User: The target is large ribosomal subunit protein uL23 from Neisseria meningitidis serogroup A / serotype 4A.

Target sequence: MGMNQQRLTQVILAPIVSEKSNVLAEKRNQMTFKVLANATKPEIKAAVELLFGVQVASVTTVTTKGKTKRFGRTLGRRSDVKKAYVSLAAGQELDLEAAAAAADKE

Starting antibody Fv, numbered sequentially along each chain: VH: EVQLVESGGGLVQPGGSLRLSCAASGYNFTFLAMHWVRQAPGKGLEWVARVRTARGTASYNQKFKGRFTLSVDNSKNTAYLQMNSLRAEDTAVYYCARDNLDWWGQGTLVTVSS VL: DIQMTQSPSSLSASVGDRVTITCRSSQSITDSDGYNSLHWYQQKPGKAPKLLIYTASNLESGVPSRFSGSGSGTDFTLTISSLQPEDFATYFCSQGLNRRTTFGQGTKVEIK

Co-folded model of the target and the binder:
Amino acid sequence: MGMNQQRLTQVILAPIVSEKSNVLAEKRNQMTFKVLANATKPEIKAAVELLFGVQVASVTTVTTKGKTKRFGRTLGRRSDVKKAYVSLAAGQELDLEAAAAAADKE
Amino acid sequence: EVQLVESGGGLVQPGGSLRLSCAASGYNFTFLAMHWVRQAPGKGLEWVARVRTARGTASYNQKFKGRFTLSVDNSKNTAYLQMNSLRAEDTAVYYCARDNLDWWGQGTLVTVSS
Amino acid sequence: DIQMTQSPSSLSASVGDRVTITCRSSQSITDSDGYNSLHWYQQKPGKAPKLLIYTASNLESGVPSRFSGSGSGTDFTLTISSLQPEDFATYFCSQGLNRRTTFGQGTKVEIK
Repeated sequence: MGMNQQRLTQVILAPIVSEKSNVLAEKRNQMTFKVLANATKPEIKAAVELLFGVQVASVTTVTTKGKTKRFGRTLGRRSDVKKAYVSLAAGQELDLEAAAAAADKE
Repeated sequence: EVQLVESGGGLVQPGGSLRLSCAASGYNFTFLAMHWVRQAPGKGLEWVARVRTARGTASYNQKFKGRFTLSVDNSKNTAYLQMNSLRAEDTAVYYCARDNLDWWGQGTLVTVSS
Repeated sequence: DIQMTQSPSSLSASVGDRVTITCRSSQSITDSDGYNSLHWYQQKPGKAPKLLIYTASNLESGVPSRFSGSGSGTDFTLTISSLQPEDFATYFCSQGLNRRTTFGQGTKVEIK
């Protein structure tokens, strides 16, 4: 395989559960995850398959640039946010609430 | 690696009850719903119901609602199909299959006969 | 409930033949974005069904490329481009719109 399994357990930060993401899951079997900013589509696919025991059909990513904020006397920047839209094979629907609950415990 | 193992089938008289079990392994049981599908001898496939395993929330084929009840035990990664008021026409092999029917168990035979 | 009608109910064919099975739904099972809630299964005697094609046209892992699916709306087709001895089986379509599954009645493909 060639991918570091330790890396793969770190790629998915959290499932994103919202009104929009629930509609995508139900209508398209498409899940939304917050992922590491440097995560690649092959890494995200492998990570989702490893963590949730599902087969991934496709991955699409979008990065939102972090905003600049002041922290006392210093100027800081929030981290970039990368989202992954993951479509499951076989028309599977992952239970996003269950996945979010599992992620919170970790 | 994914395994679904049905059990609890057997011979039962009309009007009787039977509880089928589906033990799952090889994936996170609460992440995917579980289905029950039956097949009468020599006949086609008939969807019975599905249960969202995390919450125990079930949807039924209207034909069976009221007589059949799904439940789950997440500590055992097991789904159950409780069948009541059984009739001869309920004779079938009952399969469990994880959502969305990509992996099926081997089936368990239920025979309803005097 | 959405009714699924397969055609033909049975057919006889020889190894090497091209086989086409159709599945018609009583209402559209394709959404506005083109997503098809249509799946195909193969079942051999004494065995559980096996998923072949999901979402109308996508091959399940491990399924030979001689199997293909097409269609949208209410009309869908499973094609076996060159029938092999292991393909003699019963084939089912299903729809899963709104997480309420219905199956076609099945198509038995027999050796001639």

Expert: All structures and binding effects described here come from computational prediction, not from laboratory measurement.

User: What does light D to N at position 33, in CDR-L1, do?

Expert: It is predicted to be beneficial. The starting design has no reliable pose, whereas this variant settles with light N33 hydrogen bonding to the backbone of target R28. An amide can donate a hydrogen bond where a carboxylate cannot, which may explain the gain. This becomes the reference.

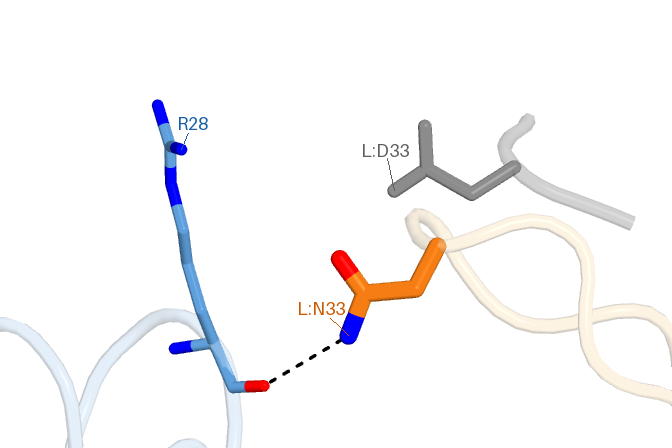
Light D33N near target R28, with the old binder overlaid on the new pose; old side chains are gray, new ones orange and target residues blue. In every panel, a dashed line is a polar contact in that particular model; the text goes by what most predictions agree on, which may be fewer bonds.

User: How about heavy R to N at position 55 and N to Q at position 100?

Expert: The variant is predicted to bind far more weakly, and no dependable pose remains. In the reference, heavy R55 in CDR-H2 forms a salt bridge with target D95, while heavy N100 in CDR-H3 hydrogen bonds to target Q55 and rests against Q92. Either the lost charge or the longer amide could be responsible.

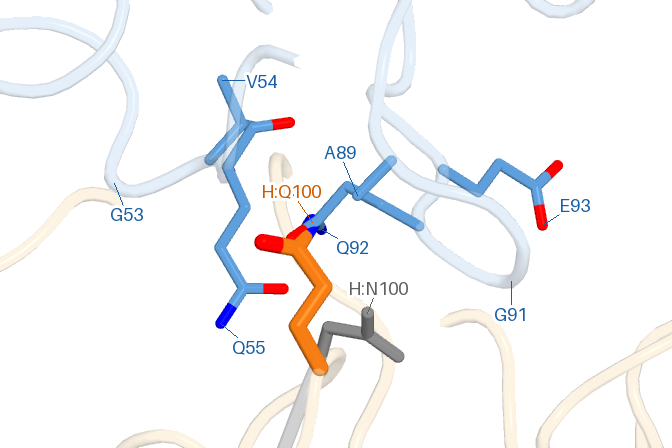
Heavy N100Q, overlaid on the earlier pose, near target Q55, Q92 and E93.

User: And heavy N to L at position 100, with light Y to L at position 35?

Expert: This pair is expected to help. Heavy L100 packs against target Q55 and Q92, and heavy D102 now hydrogen bonds to that Q55. In CDR-L1, light Y35 packed on target A57 and bonded to S58, whereas the leucine only grazes the surface. Nonpolar packing may compensate for lost bonds, though neither edit is isolated. Both enter the reference.

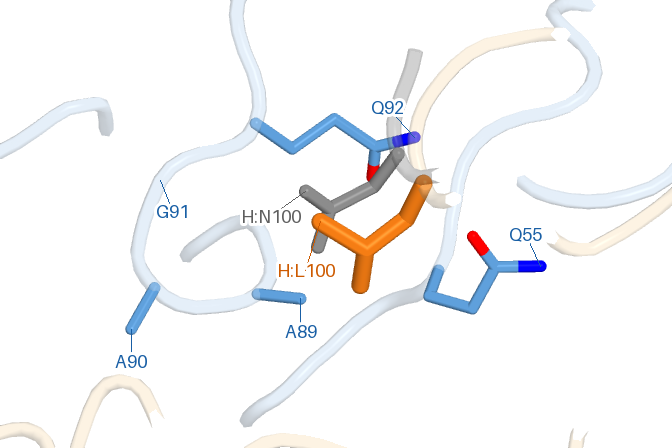
Heavy N100L beside target Q55 and Q92.

User: What about light S to P at position 37?

Expert: The edit is predicted to be neutral. This CDR-L1 position goes from brushing target A90 to packing against it, as light T55 now does too. The added contact brings no evident gain, so the reference stays.

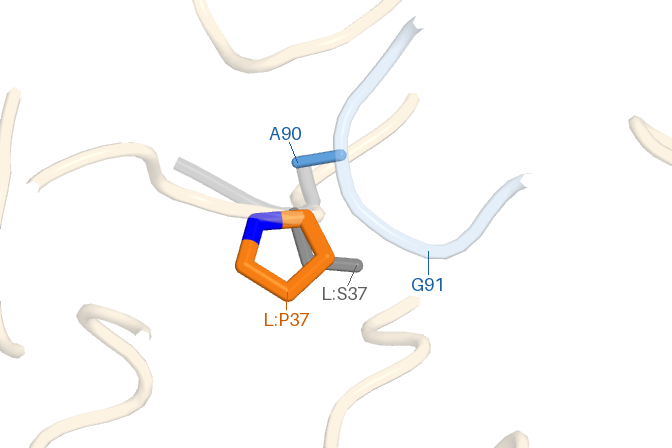
Light S37P beside target A90 and G91.

User: Suppose heavy R to N at position 50 accompanies heavy L to N at position 100?

Expert: Predicted binding is about unchanged, and neither edit is kept. Heavy position 50, in CDR-H2, loses its salt bridge to target E93. Heavy N100 hydrogen bonds to target Q55 and the A90 backbone, while neighboring bonds come and go. These changes may offset one another.

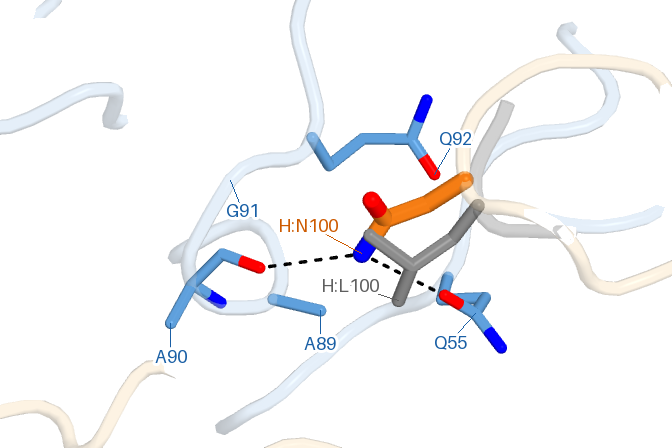
Heavy L100N among target Q55, A90 and Q92.

User: What follows from light Y to F at position 54 and N to I at position 58?

Expert: Together they are predicted to be neutral, so the reference holds. At framework position 54, phenylalanine keeps the packing on target Q55, V56 and A89 but lacks the hydroxyl for bonds to K45, E49 and the V56 backbone. In CDR-L2, light I58 replaces a bond to the target A57 backbone with packing on that residue. The hydroxyl looks dispensable here, unless the isoleucine masks its loss.

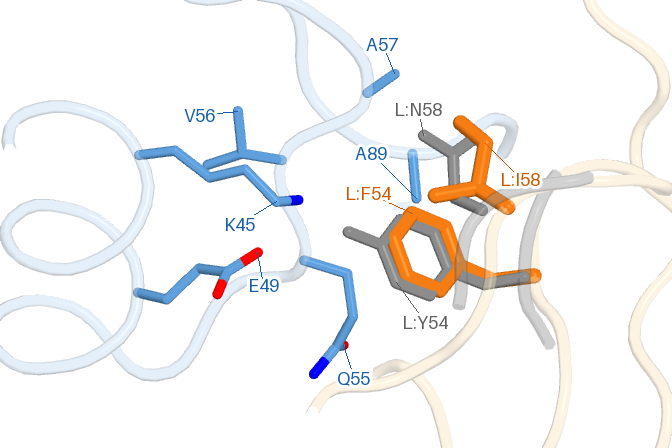
Light Y54F and N58I near target K45, E49, Q55 and A57.

User: And light S to A at position 37, with N to I at position 58?

Expert: That combination is computed to be favorable and becomes the reference. Light A37 packs on target A90, which the serine scarcely reached, and light I58 again trades its backbone bond for packing on target A57. Nonpolar side chains plausibly suit these alanines, but the credit cannot be divided.

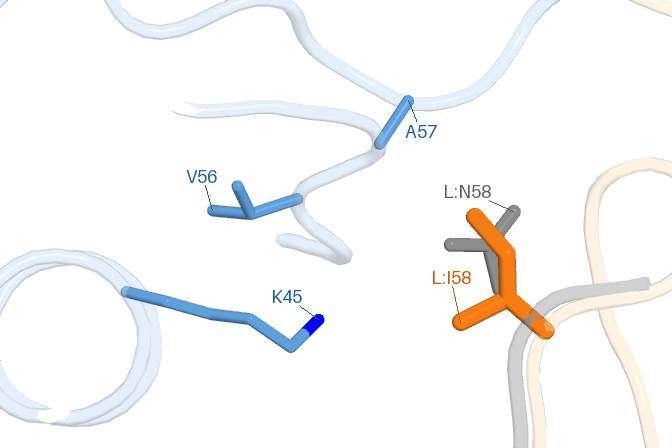
Light N58I near target K45, V56 and A57.

User: How do heavy D to I at position 99 and light Y to K at position 54 fare?

Expert: They are expected to hurt badly, leaving no trustworthy pose. In the reference, heavy D99 in CDR-H3 hydrogen bonds to target Q92 through its own backbone, and also to the E93 backbone. Isoleucine removes its polar side chain, while lysine removes the light Y54 ring spanning target Q55, V56 and A89. Either could unseat the antibody.

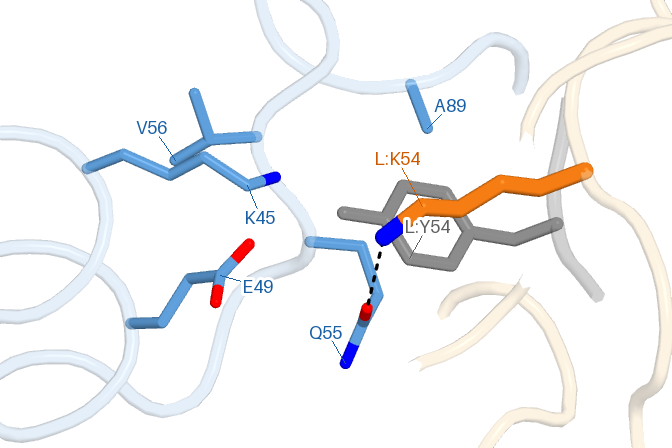
Light Y54K near target K45, E49, Q55, V56 and A89.

User: What about heavy T to L at position 30 and light I to N at position 58?

Expert: Little change in binding is predicted, and the reference stands. Heavy position 30, in CDR-H1, only skims target D95 and A98 with either residue. Light N58 swaps packing for its former bond to the target A57 backbone, suggesting that both kinds of contact serve.

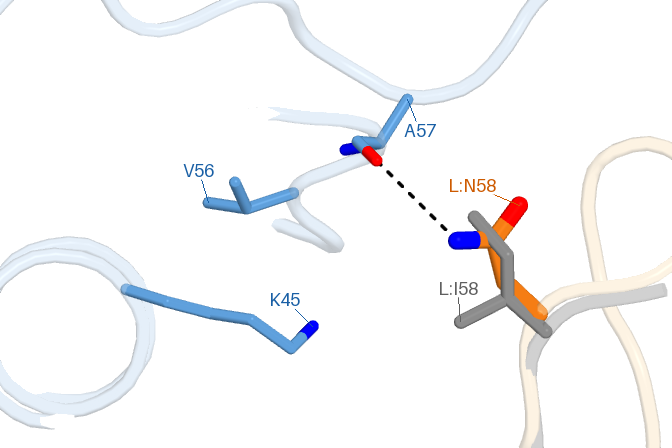
Light I58N near target V56 and A57.

User: And heavy F to L at position 31, with heavy D to S at position 102?

Expert: This variant is predicted to bind more weakly. Heavy F31 in CDR-H1 lies against target F52, L94, A98, A99 and A102, and the smaller leucine no longer reaches the last of these. Heavy S102 in CDR-H3 gives up a hydrogen bond and packing with target Q55. Poorer filling of the hydrophobic patch is a plausible cause, though unproven.

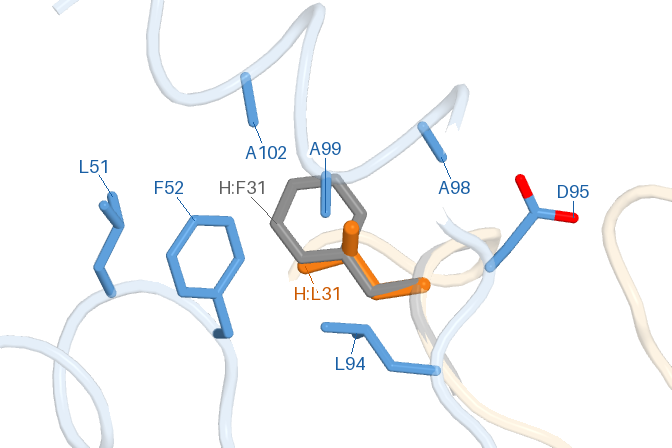
Heavy F31L against target F52, L94, A98, A99 and A102.

User: What happens with light N to E at position 33 and A to I at position 37?

Expert: The result is computed to be unfavorable. Light E33 gains a salt bridge with target R28 but loses the bond to its backbone. Light I37 packs on target A90, as alanine did. The contacts offer no clear explanation for the decline.

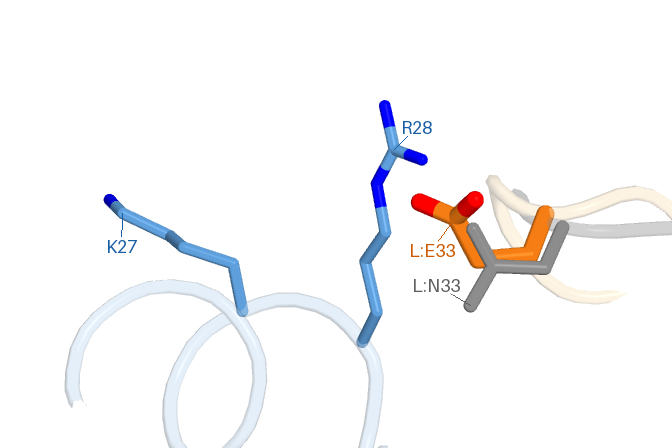
Light N33E beside target K27 and R28.

User: What if light N to E at position 33 comes with heavy R to K at position 98?

Expert: That pairing is predicted to be neutral and is not kept. Light E33 again trades the backbone bond for a salt bridge with target R28. In CDR-H3, heavy K98 bonds to the backbone of target G53, where arginine packed. Glutamate thus seems tolerable here, hinting that bulk at light position 37 contributed to the previous decline.

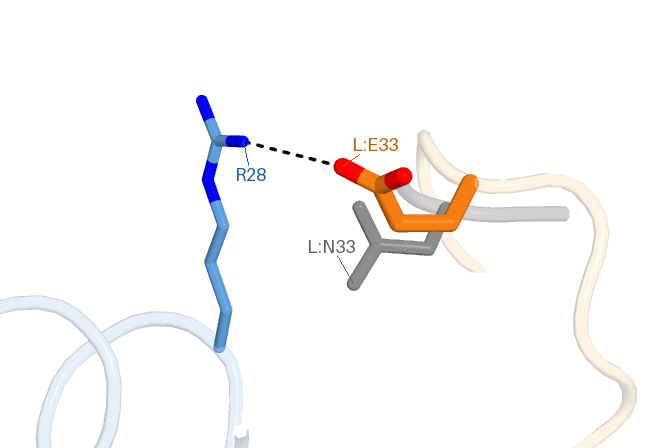
Light N33E near target R28, with the old binder overlaid on the new pose.

User: How about heavy D to W at position 99 and light Y to L at position 54?

Expert: Binding is predicted to be much weaker, with no credible pose. Tryptophan adds bulk where heavy D99 meets target Q92 and E93, and leucine removes the aromatic ring and hydroxyl of light Y54. These positions again change together, so their separate importance is unresolved.

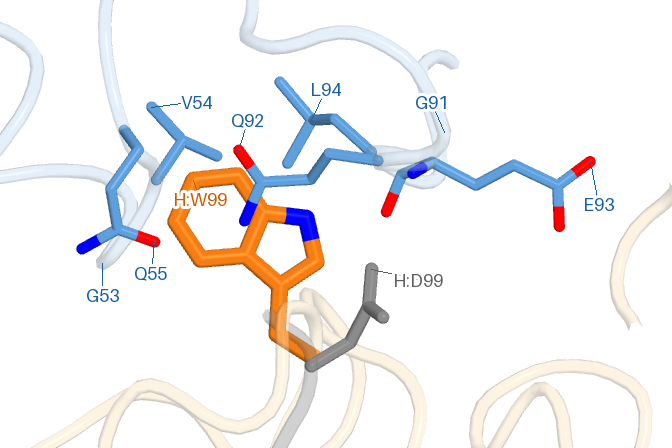
Heavy D99W, overlaid on the earlier pose, near target Q92, E93 and L94.

User: And heavy R to Y at position 55, with light N to H at position 33?

Expert: These edits are predicted to be deleterious. Heavy R55 only grazes target D95 in this reference, while tyrosine packs on it and bonds to E97. Light H33 shifts the backbone bond from target R28 to K27. Losing a positive charge near acidic residues may matter, but so may that shift.

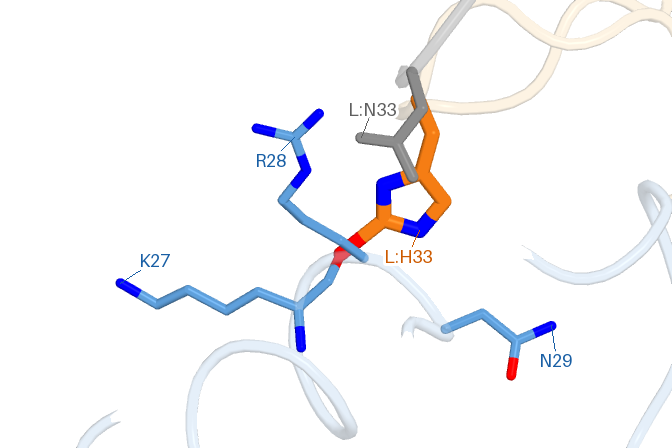
Light N33H beside target K27, R28 and N29.

User: What do heavy D to T at position 102 and light G to L at position 96 do?

Expert: They are expected to hurt. Heavy T102 keeps the packing on target Q55 but loses the hydrogen bond. In CDR-L3, light L96 packs on target G91, which glycine hardly touched. A bulky hydrophobe may suit this loop poorly, although the contacts do not settle it.

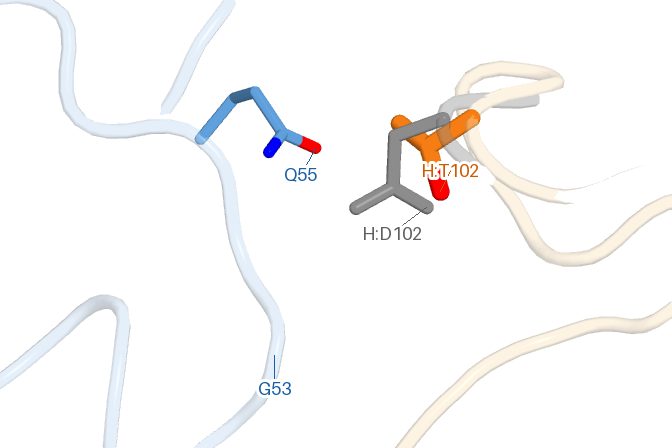
Heavy D102T beside target G53 and Q55.

User: And heavy D to S at position 102, with light G to N at position 96?

Expert: The variant is predicted to bind more tightly and becomes the reference. Heavy S102 largely lets go of target Q55, while light N96 packs on target G91. Heavy A33 gains packing and a backbone-to-backbone hydrogen bond with target E93, though light R99 loses its salt bridge there. Since heavy S102 is tolerated here, suspicion for its earlier setback falls on the accompanying loss of heavy F31.

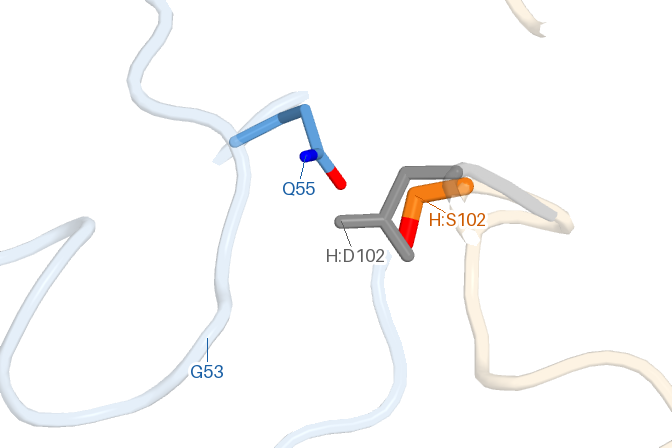
Heavy D102S beside target G53 and Q55.

User: Which design is best overall, and what does this target want?

Expert: The best is this latest reference, predicted to bind far more tightly than the start and with a confident interface. It carries heavy L100 and S102, and light N33, L35, A37, I58 and N96.

Its sequence: VH: EVQLVESGGGLVQPGGSLRLSCAASGYNFTFLAMHWVRQAPGKGLEWVARVRTARGTASYNQKFKGRFTLSVDNSKNTAYLQMNSLRAEDTAVYYCARDLLSWWGQGTLVTVSS VL: DIQMTQSPSSLSASVGDRVTITCRSSQSITDSNGLNALHWYQQKPGKAPKLLIYTASILESGVPSRFSGSGSGTDFTLTISSLQPEDFATYFCSQNLNRRTTFGQGTKVEIK

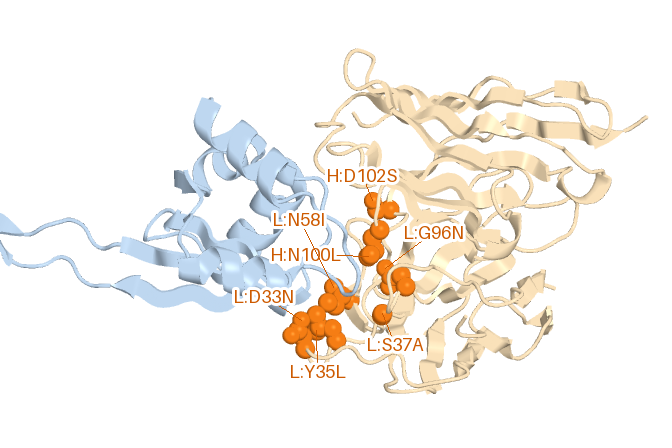
The final complex, with the target pale blue, the binder pale orange and side chains differing from the start as orange spheres.

The predictions favor aromatic rings at heavy position 31, on the hydrophobic patch around target F52 and A98, and at light position 54, over target Q55, V56 and A89. Heavy D99 and A33 hold the target's Q92 and E93 stretch through hydrogen bonds involving backbone. Heavy R50, R52 and R55 complement the acidic target E93, D95 and E97, although the first appears replaceable.

They also favor a neutral amide at light position 33 by target R28, and accept leucine or asparagine at heavy position 100 and light position 58's asparagine or isoleucine by target A57. Alanine at light position 37 and asparagine at light position 96 suit the target's A90 and G91 loop.

They discourage replacing heavy D99 and light Y54 together. More tentatively, since the evidence comes from paired edits, they argue against shrinking heavy F31, removing the charge of heavy R55, or placing large branched hydrophobes at light positions 37 and 96.